Reshaping a nanobody against an archaeal TrmB-domain protein

The target is an archaeal transcription regulator TrmB N-terminal domain-containing protein.

Target sequence: MRKGGAFCETYGKSIRNTVLEYLLENQALDFAVGDMAREVKISRPKAYEIIGELEKKGFVAKSRIIGKTQLYLLNKTNPRAKLLMKSFKECLRLVAEEHLDNHAHSAVQSSRAGLAYAKSI

Starting nanobody, numbered sequentially along the chain: QVQLQESGGGLVQAGGSLRLSCAASGFTSRFNLMGWYRQAPGKEREFVAWIDNSGDTDYADSVKGRFTISRDNAKNTVYLQMNSLKPEDTAVYYCARLDYPGFKASVYWGQGTQVTVSS

All structures and binding changes here are computed rather than measured, and reflect how favorably a structure prediction model judges each variant's interface.

The first mutant combines L33R in the nanobody's CDR1 with L98Y and Y100M in CDR3, and it is predicted to diminish binding. Neither it nor the starting design settles into a reliable position on the target, so there are no contacts to explain the result. The starting design remains the template, meaning the best design so far, on which each new mutant is built.

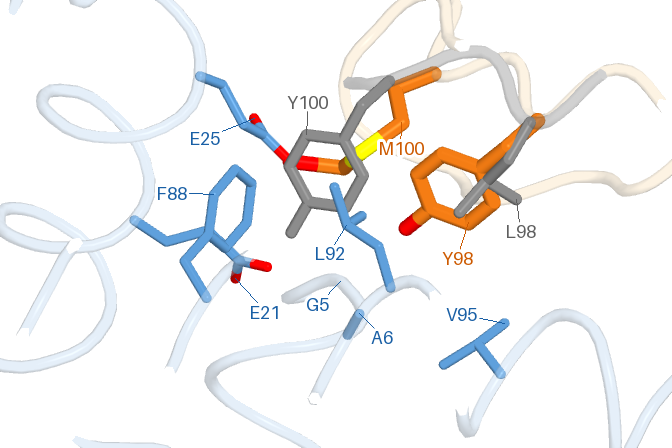
Y100M and L98Y near target Glu25, Phe88 and Leu92, with old side chains in gray, new ones in orange and target residues in blue. Throughout, dashed lines are the polar contacts of just the one model drawn; the text counts only contacts that most of the models share.

Y100V, alone in CDR3, is predicted to boost binding. The nanobody now docks in a defined way, with Val100 against the target's Glu25, Phe88 and Leu92. A compact, branched side chain probably fits this largely hydrophobic spot where a tyrosine ring is too big. Y100V goes into the template.

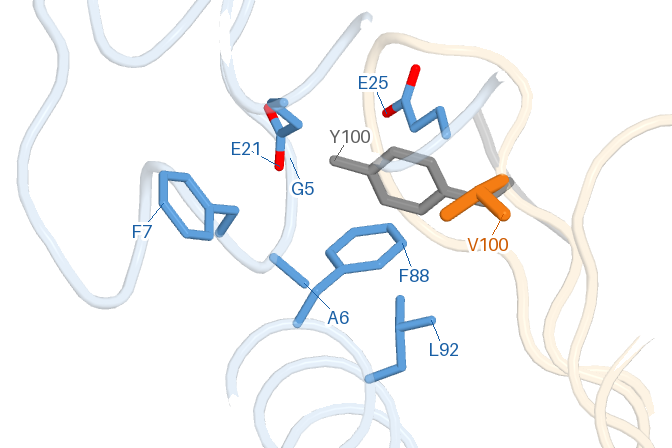
Y100V with target Glu21, Glu25, Phe88 and Leu92.

Further along CDR3, V107N is expected to hurt. Val107 rests on Val95, Ala96 and His99 of a target helix, and with asparagine there the complex is no longer predicted with confidence. The likely cost is putting a polar amide on a mostly nonpolar surface, where it would give up water and find few hydrogen bonds in return. The template keeps valine.

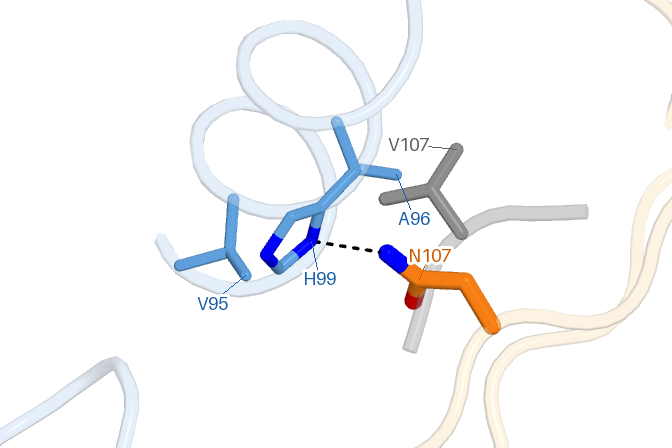
V107N beside target Val95, Ala96 and His99.

The CDR1 pair R30K and F31L is predicted to diminish binding. In the template, Arg30 hydrogen bonds to target Asn26, and Phe31 lies against target Gln27 and Phe88. Both substitutions look conservative, yet the mutant has no dependable docking arrangement. Losing the broad aromatic face is a plausible cause, though the two effects cannot be separated. Neither substitution is kept.

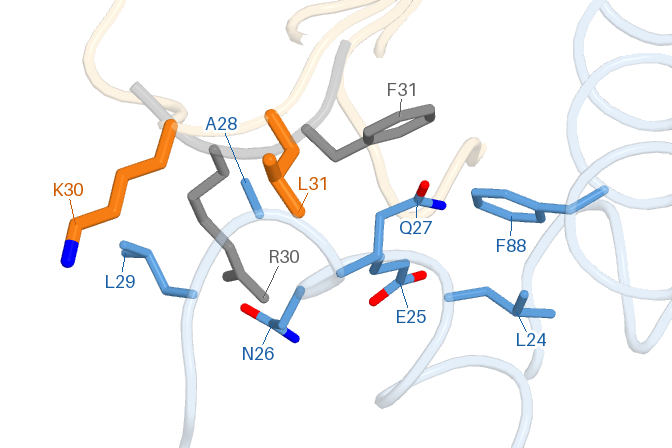
F31L and R30K, laid onto the template's pose, near target Asn26, Gln27 and Phe88.

Taken by itself, L98Y in CDR3 is expected to hurt. Leu98 sits on the target's Leu92 and Ala96, whereas the tyrosine version cannot be placed reliably. This helical surface seems to suit an aliphatic side chain better than a long, rigid ring tipped with a hydroxyl. The template stays as it is.

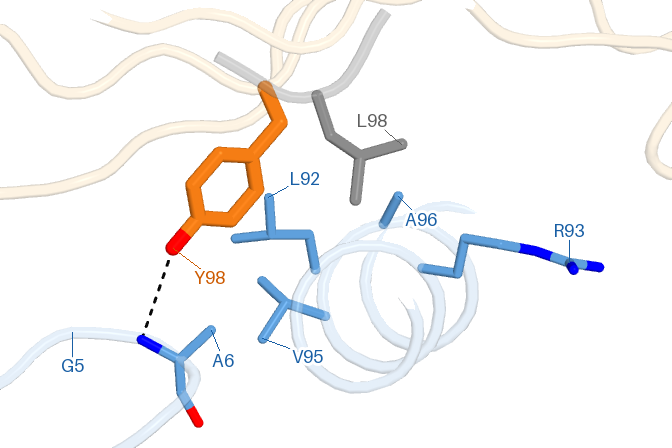
L98Y facing target Leu92, Arg93, Val95 and Ala96.

With P101V in CDR3, the prediction is a boost to binding. Proline and valine both only graze target Glu25, but the nanobody shifts, and its Phe103 leaves target Lys3 to settle against Thr18, Glu21 and Tyr22. Proline restricts the backbone, so replacing it may let the loop bring a nearby residue to a better site. Val101 is carried forward.

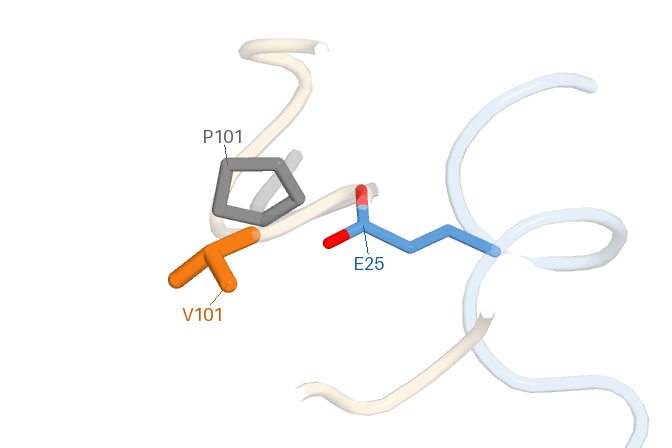
P101V next to target Glu25.

V107L in CDR3 is predicted to leave binding about the same. Valine touches the target's Val95, Ala96 and His99, and leucine retains only Ala96 of these. A backbone hydrogen bond to target Lys119 survives, and another appears between nanobody Leu4 and target Gly114. The position apparently tolerates a somewhat larger hydrophobic residue, but with no clear gain the template keeps Val107.

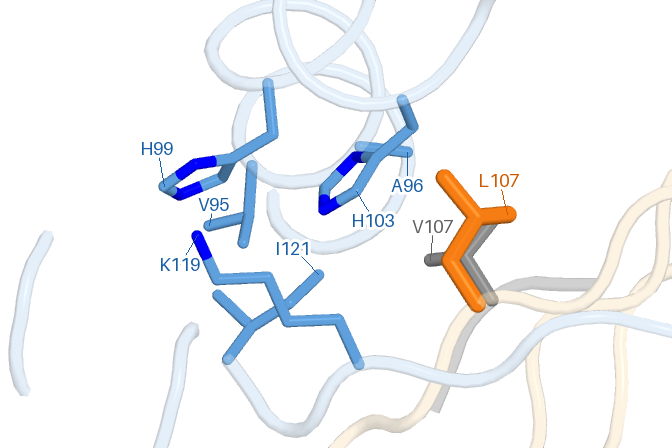
V107L among target Val95, Ala96, His99 and Lys119.

G102R, in the middle of CDR3, is expected to help. Glycine makes backbone hydrogen bonds to the target's Arg2 and Glu25. Arginine preserves them and adds packing against target Arg2 and Glu39. That extra contact seems to outweigh both the positive charge placed near Arg2 and the loss of the bond from nanobody Arg30 to target Asn26. Arg102 joins the template.

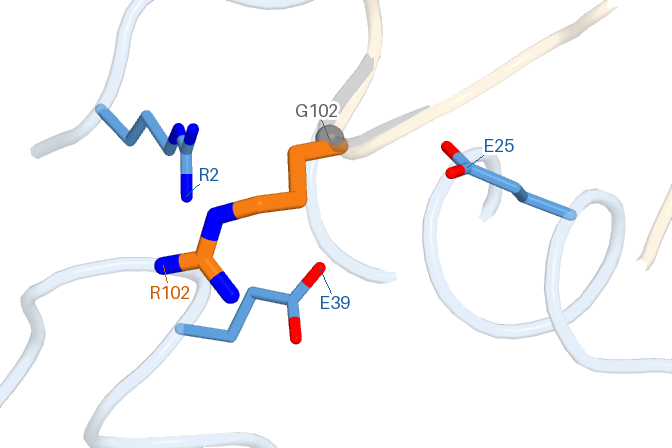
G102R with target Arg2, Glu25 and Glu39.

Back at CDR3 position 100, V100L is predicted to diminish binding sharply. Leucine keeps valine's contacts with target Glu25 and Leu92 and also reaches Phe88, which valine does not touch in this template. However, the nanobody moves. Its Phe103 gains packing with target Glu25, while its Tyr108 and Trp109 come off target Ala118 and Ala96, respectively. The longer side chain may act as a wedge, adding local contact at the expense of the wider fit. Valine stays.

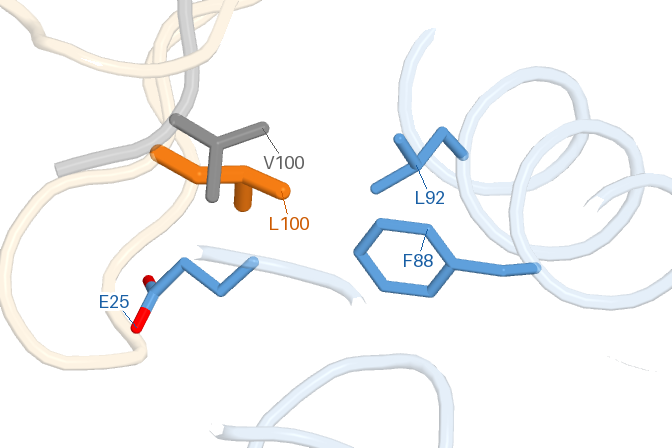
V100L against target Glu25, Phe88 and Leu92.

Together, the CDR3 substitutions L98I and S106T are predicted to boost binding. Leu98 lies on target Leu92 and Val95 in this template, and Ile98 lies on Leu92 and Ala96. Neither residue at 106 holds a consistent contact. Elsewhere, nanobody Asp52 gains packing with target Lys89, and nanobody Tyr108 loses target Ala118. Both new residues branch at the beta carbon, which might steady the loop, but neither can be credited alone. Both enter the template.

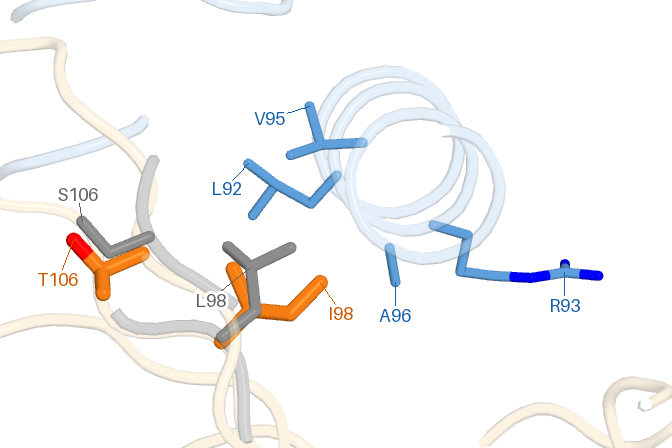
L98I and S106T with target Leu92, Val95 and Ala96.

R30N in CDR1 is expected to make little difference. The template again shows Arg30 hydrogen bonded to target Asn26, while the shorter asparagine only brushes that residue and the pose shifts. This suggests that the bond contributes little. The substitution is not adopted here.

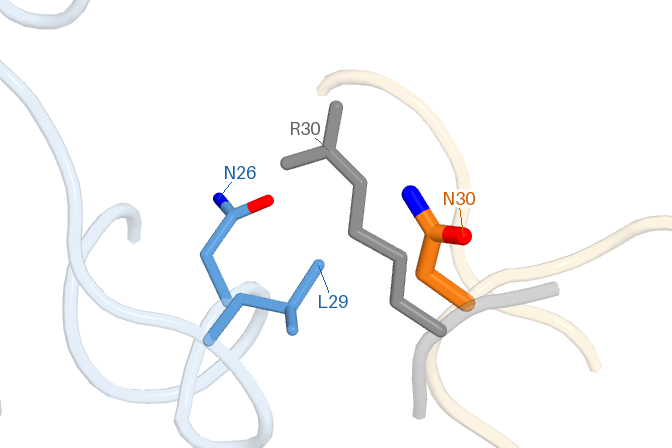
R30N near target Asn26 and Leu29.

Also in CDR1, N32L is expected to hurt. Asn32 has no lasting contact with the target, and leucine reaches the target's Phe88 and Leu92. As the nanobody repositions, its Ser54 gains a hydrogen bond to target Lys76, but its Phe31 loses target Gln27, Phe88 and Leu92. Leucine appears to displace a neighbor that already covers this patch better, so Asn32 is retained.

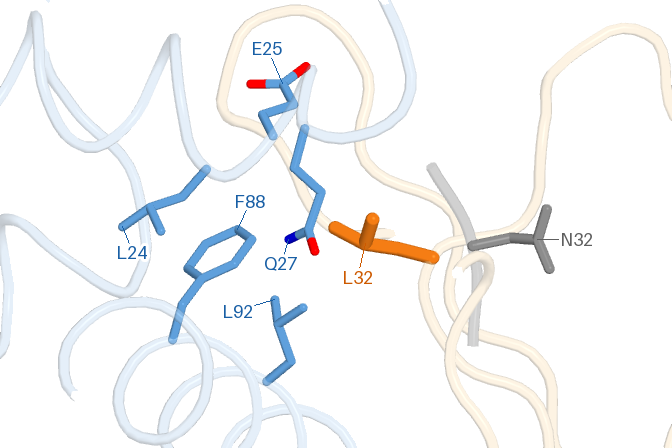
N32L beside target Gln27, Phe88 and Leu92.

For T57P in CDR2, predicted binding is essentially unchanged. Neither threonine nor proline engages the target consistently. The pose shifts and nanobody Asp58 forms a salt bridge with target Lys89, but this brings no net benefit, perhaps because water competes well for surface charges. The template keeps Thr57.

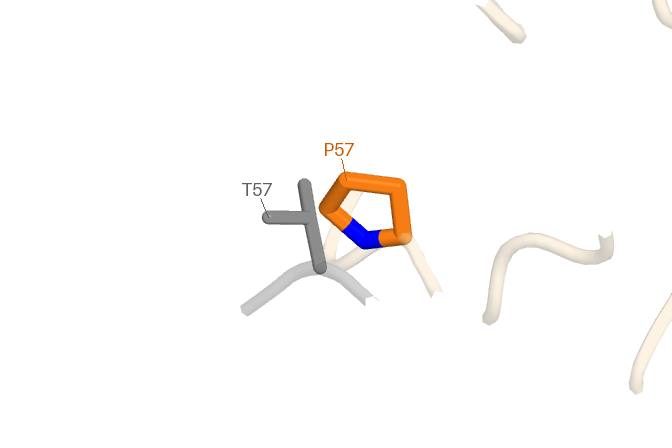
T57P, with no target residue close enough to be drawn.

K104I in CDR3 is expected neither to help nor to hurt. Lysine has no stable partner on the target, and isoleucine finds none either, although nanobody Arg102 loses its contact with target Glu39. A hydrophobic side chain presumably offers little when it has nothing to bury itself against. Lys104 stays.

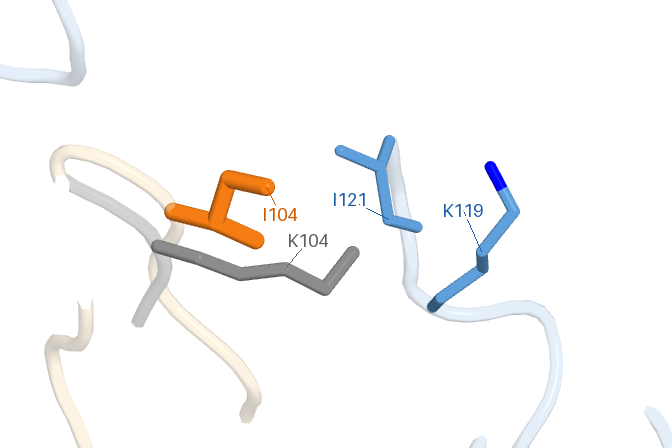
K104I with target Lys119 and Ile121.

The CDR1 substitution L33S is predicted to diminish binding greatly. Leu33 presses against the target's Lys89 and Leu92, and serine holds on to neither. The nanobody shifts, and its Arg102 comes away from target Glu39. Leucine probably covers both Leu92 and the hydrocarbon stem of Lys89, a job for which serine is too short and polar. The mutant is set aside.

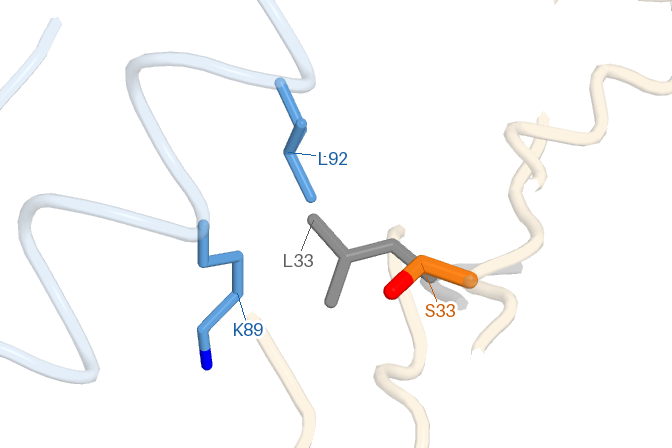
L33S opposite target Lys89 and Leu92.

F103L in CDR3 is expected to hurt badly. Phe103 nestles among the target's Arg2, Gly4, Thr18, Glu21 and Tyr22, with its backbone hydrogen bonded to Glu25. Leucine keeps only the Arg2 contact, the pose changes, and nanobody Arg102 loses target Glu39. Hydrophobicity alone seems insufficient in a site that suits a large, flat ring. Phe103 remains in the template.

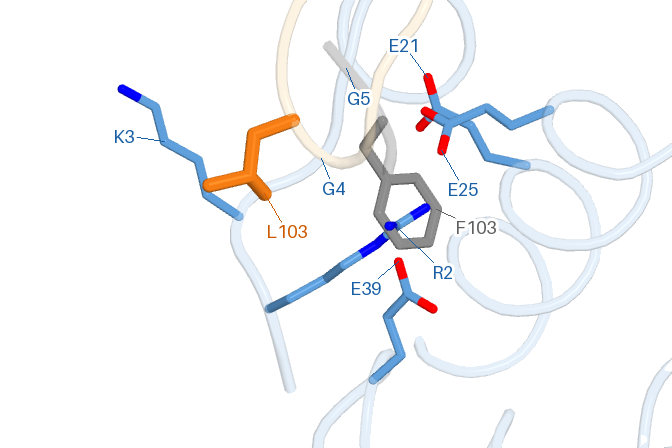
F103L amid target Arg2, Gly4, Glu21 and Glu25.

Combining F31T in CDR1 with I98F and V107M in CDR3 is predicted to diminish binding severely. In the template, Phe31 covers target Gln27, Phe88, Lys89 and Leu92, Ile98 meets target Leu92 and Ala96, and Val107 meets target Val95, Ala96 and His99. With all three replaced, no convincing complex emerges. The blame cannot be assigned, but the result agrees with the earlier mutants that remove the ring at 31 or add one at 98. None of the three is kept.

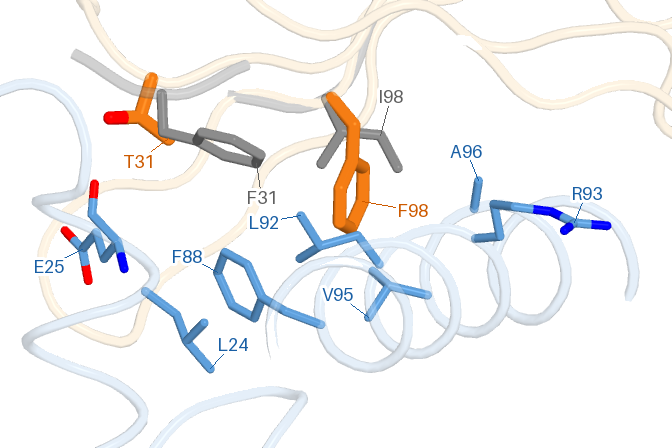
F31T and I98F, laid onto the template's pose, near target Phe88, Leu92 and Ala96.

A mutant carrying T28I, R30N and M34Q, all in CDR1, is predicted to boost binding. Positions 28 and 34 make no persistent target contact before or after, position 30 gives up its hydrogen bond to target Asn26, and nanobody Tyr37 loses its packing with target Leu100. The contacts do not explain the gain. Since R30N alone is about neutral, the benefit probably involves one or both of the other substitutions. All three are carried forward.

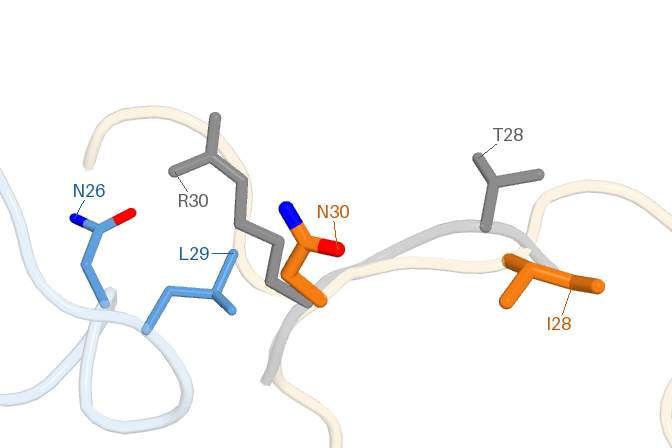
R30N and T28I with target Asn26 and Leu29.

That mutant is the best design overall. It carries T28I, R30N, M34Q, L98I, Y100V, P101V, G102R and S106T, has a confidently modelled interface, and is predicted to bind far better than the starting nanobody.

Final sequence: QVQLQESGGGLVQAGGSLRLSCAASGFISNFNLQGWYRQAPGKEREFVAWIDNSGDTDYADSVKGRFTISRDNAKNTVYLQMNSLKPEDTAVYYCARIDVVRFKATVYWGQGTQVTVSS

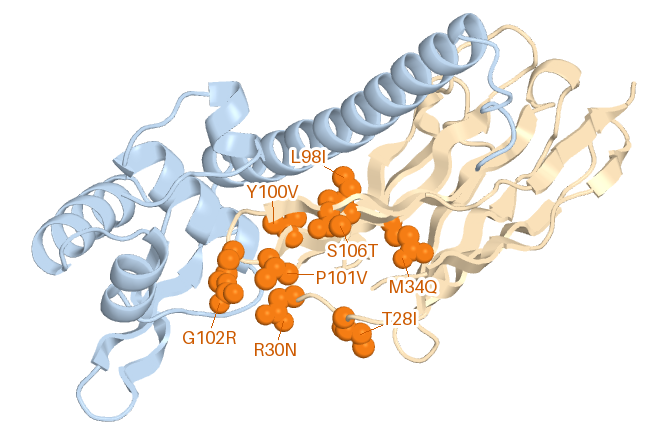
The whole final complex, with the target in pale blue, the nanobody in pale orange and the side chains that differ from the start as orange spheres.

The predictions favor a binder that lays closely fitted hydrophobic side chains along the target's helical stretch from Phe88 to Leu100. Target Leu92 is the hub, touched by nanobody Phe31, Leu33, Ile98 and Val100. The preferred pattern is a ring at 31, leucine at 33, a branched aliphatic residue at 98 and a compact valine at 100. Further along, nanobody Val107 covers target Val95, Ala96 and His99, and leucine is tolerated in its place.

The other favored anchor is an aromatic Phe103, seated between the target's N-terminal loop and the helix bearing Thr18, Glu21 and Tyr22. The CDR3 backbone hydrogen bonds to target Glu25 there, and the loop fares better with valine at 101 and arginine at 102. Around these anchors, nanobody Asp52 and Asp56 form salt bridges with target Lys89, Phe47 and Trp50 lie against target Arg93, Tyr37 hydrogen bonds to target Glu97, and Trp109 meets target Ala96, His99 and Leu100. No mutant tests those supporting positions directly.

The predictions argue against rings at nanobody position 98, side chains larger than valine at 100, small polar residues at 33 or 107, a leucine at 32 that competes with Phe31, and loss of the ring at 103 or, less certainly, at 31. On this target, they favor an added contact only when the existing anchors stay seated.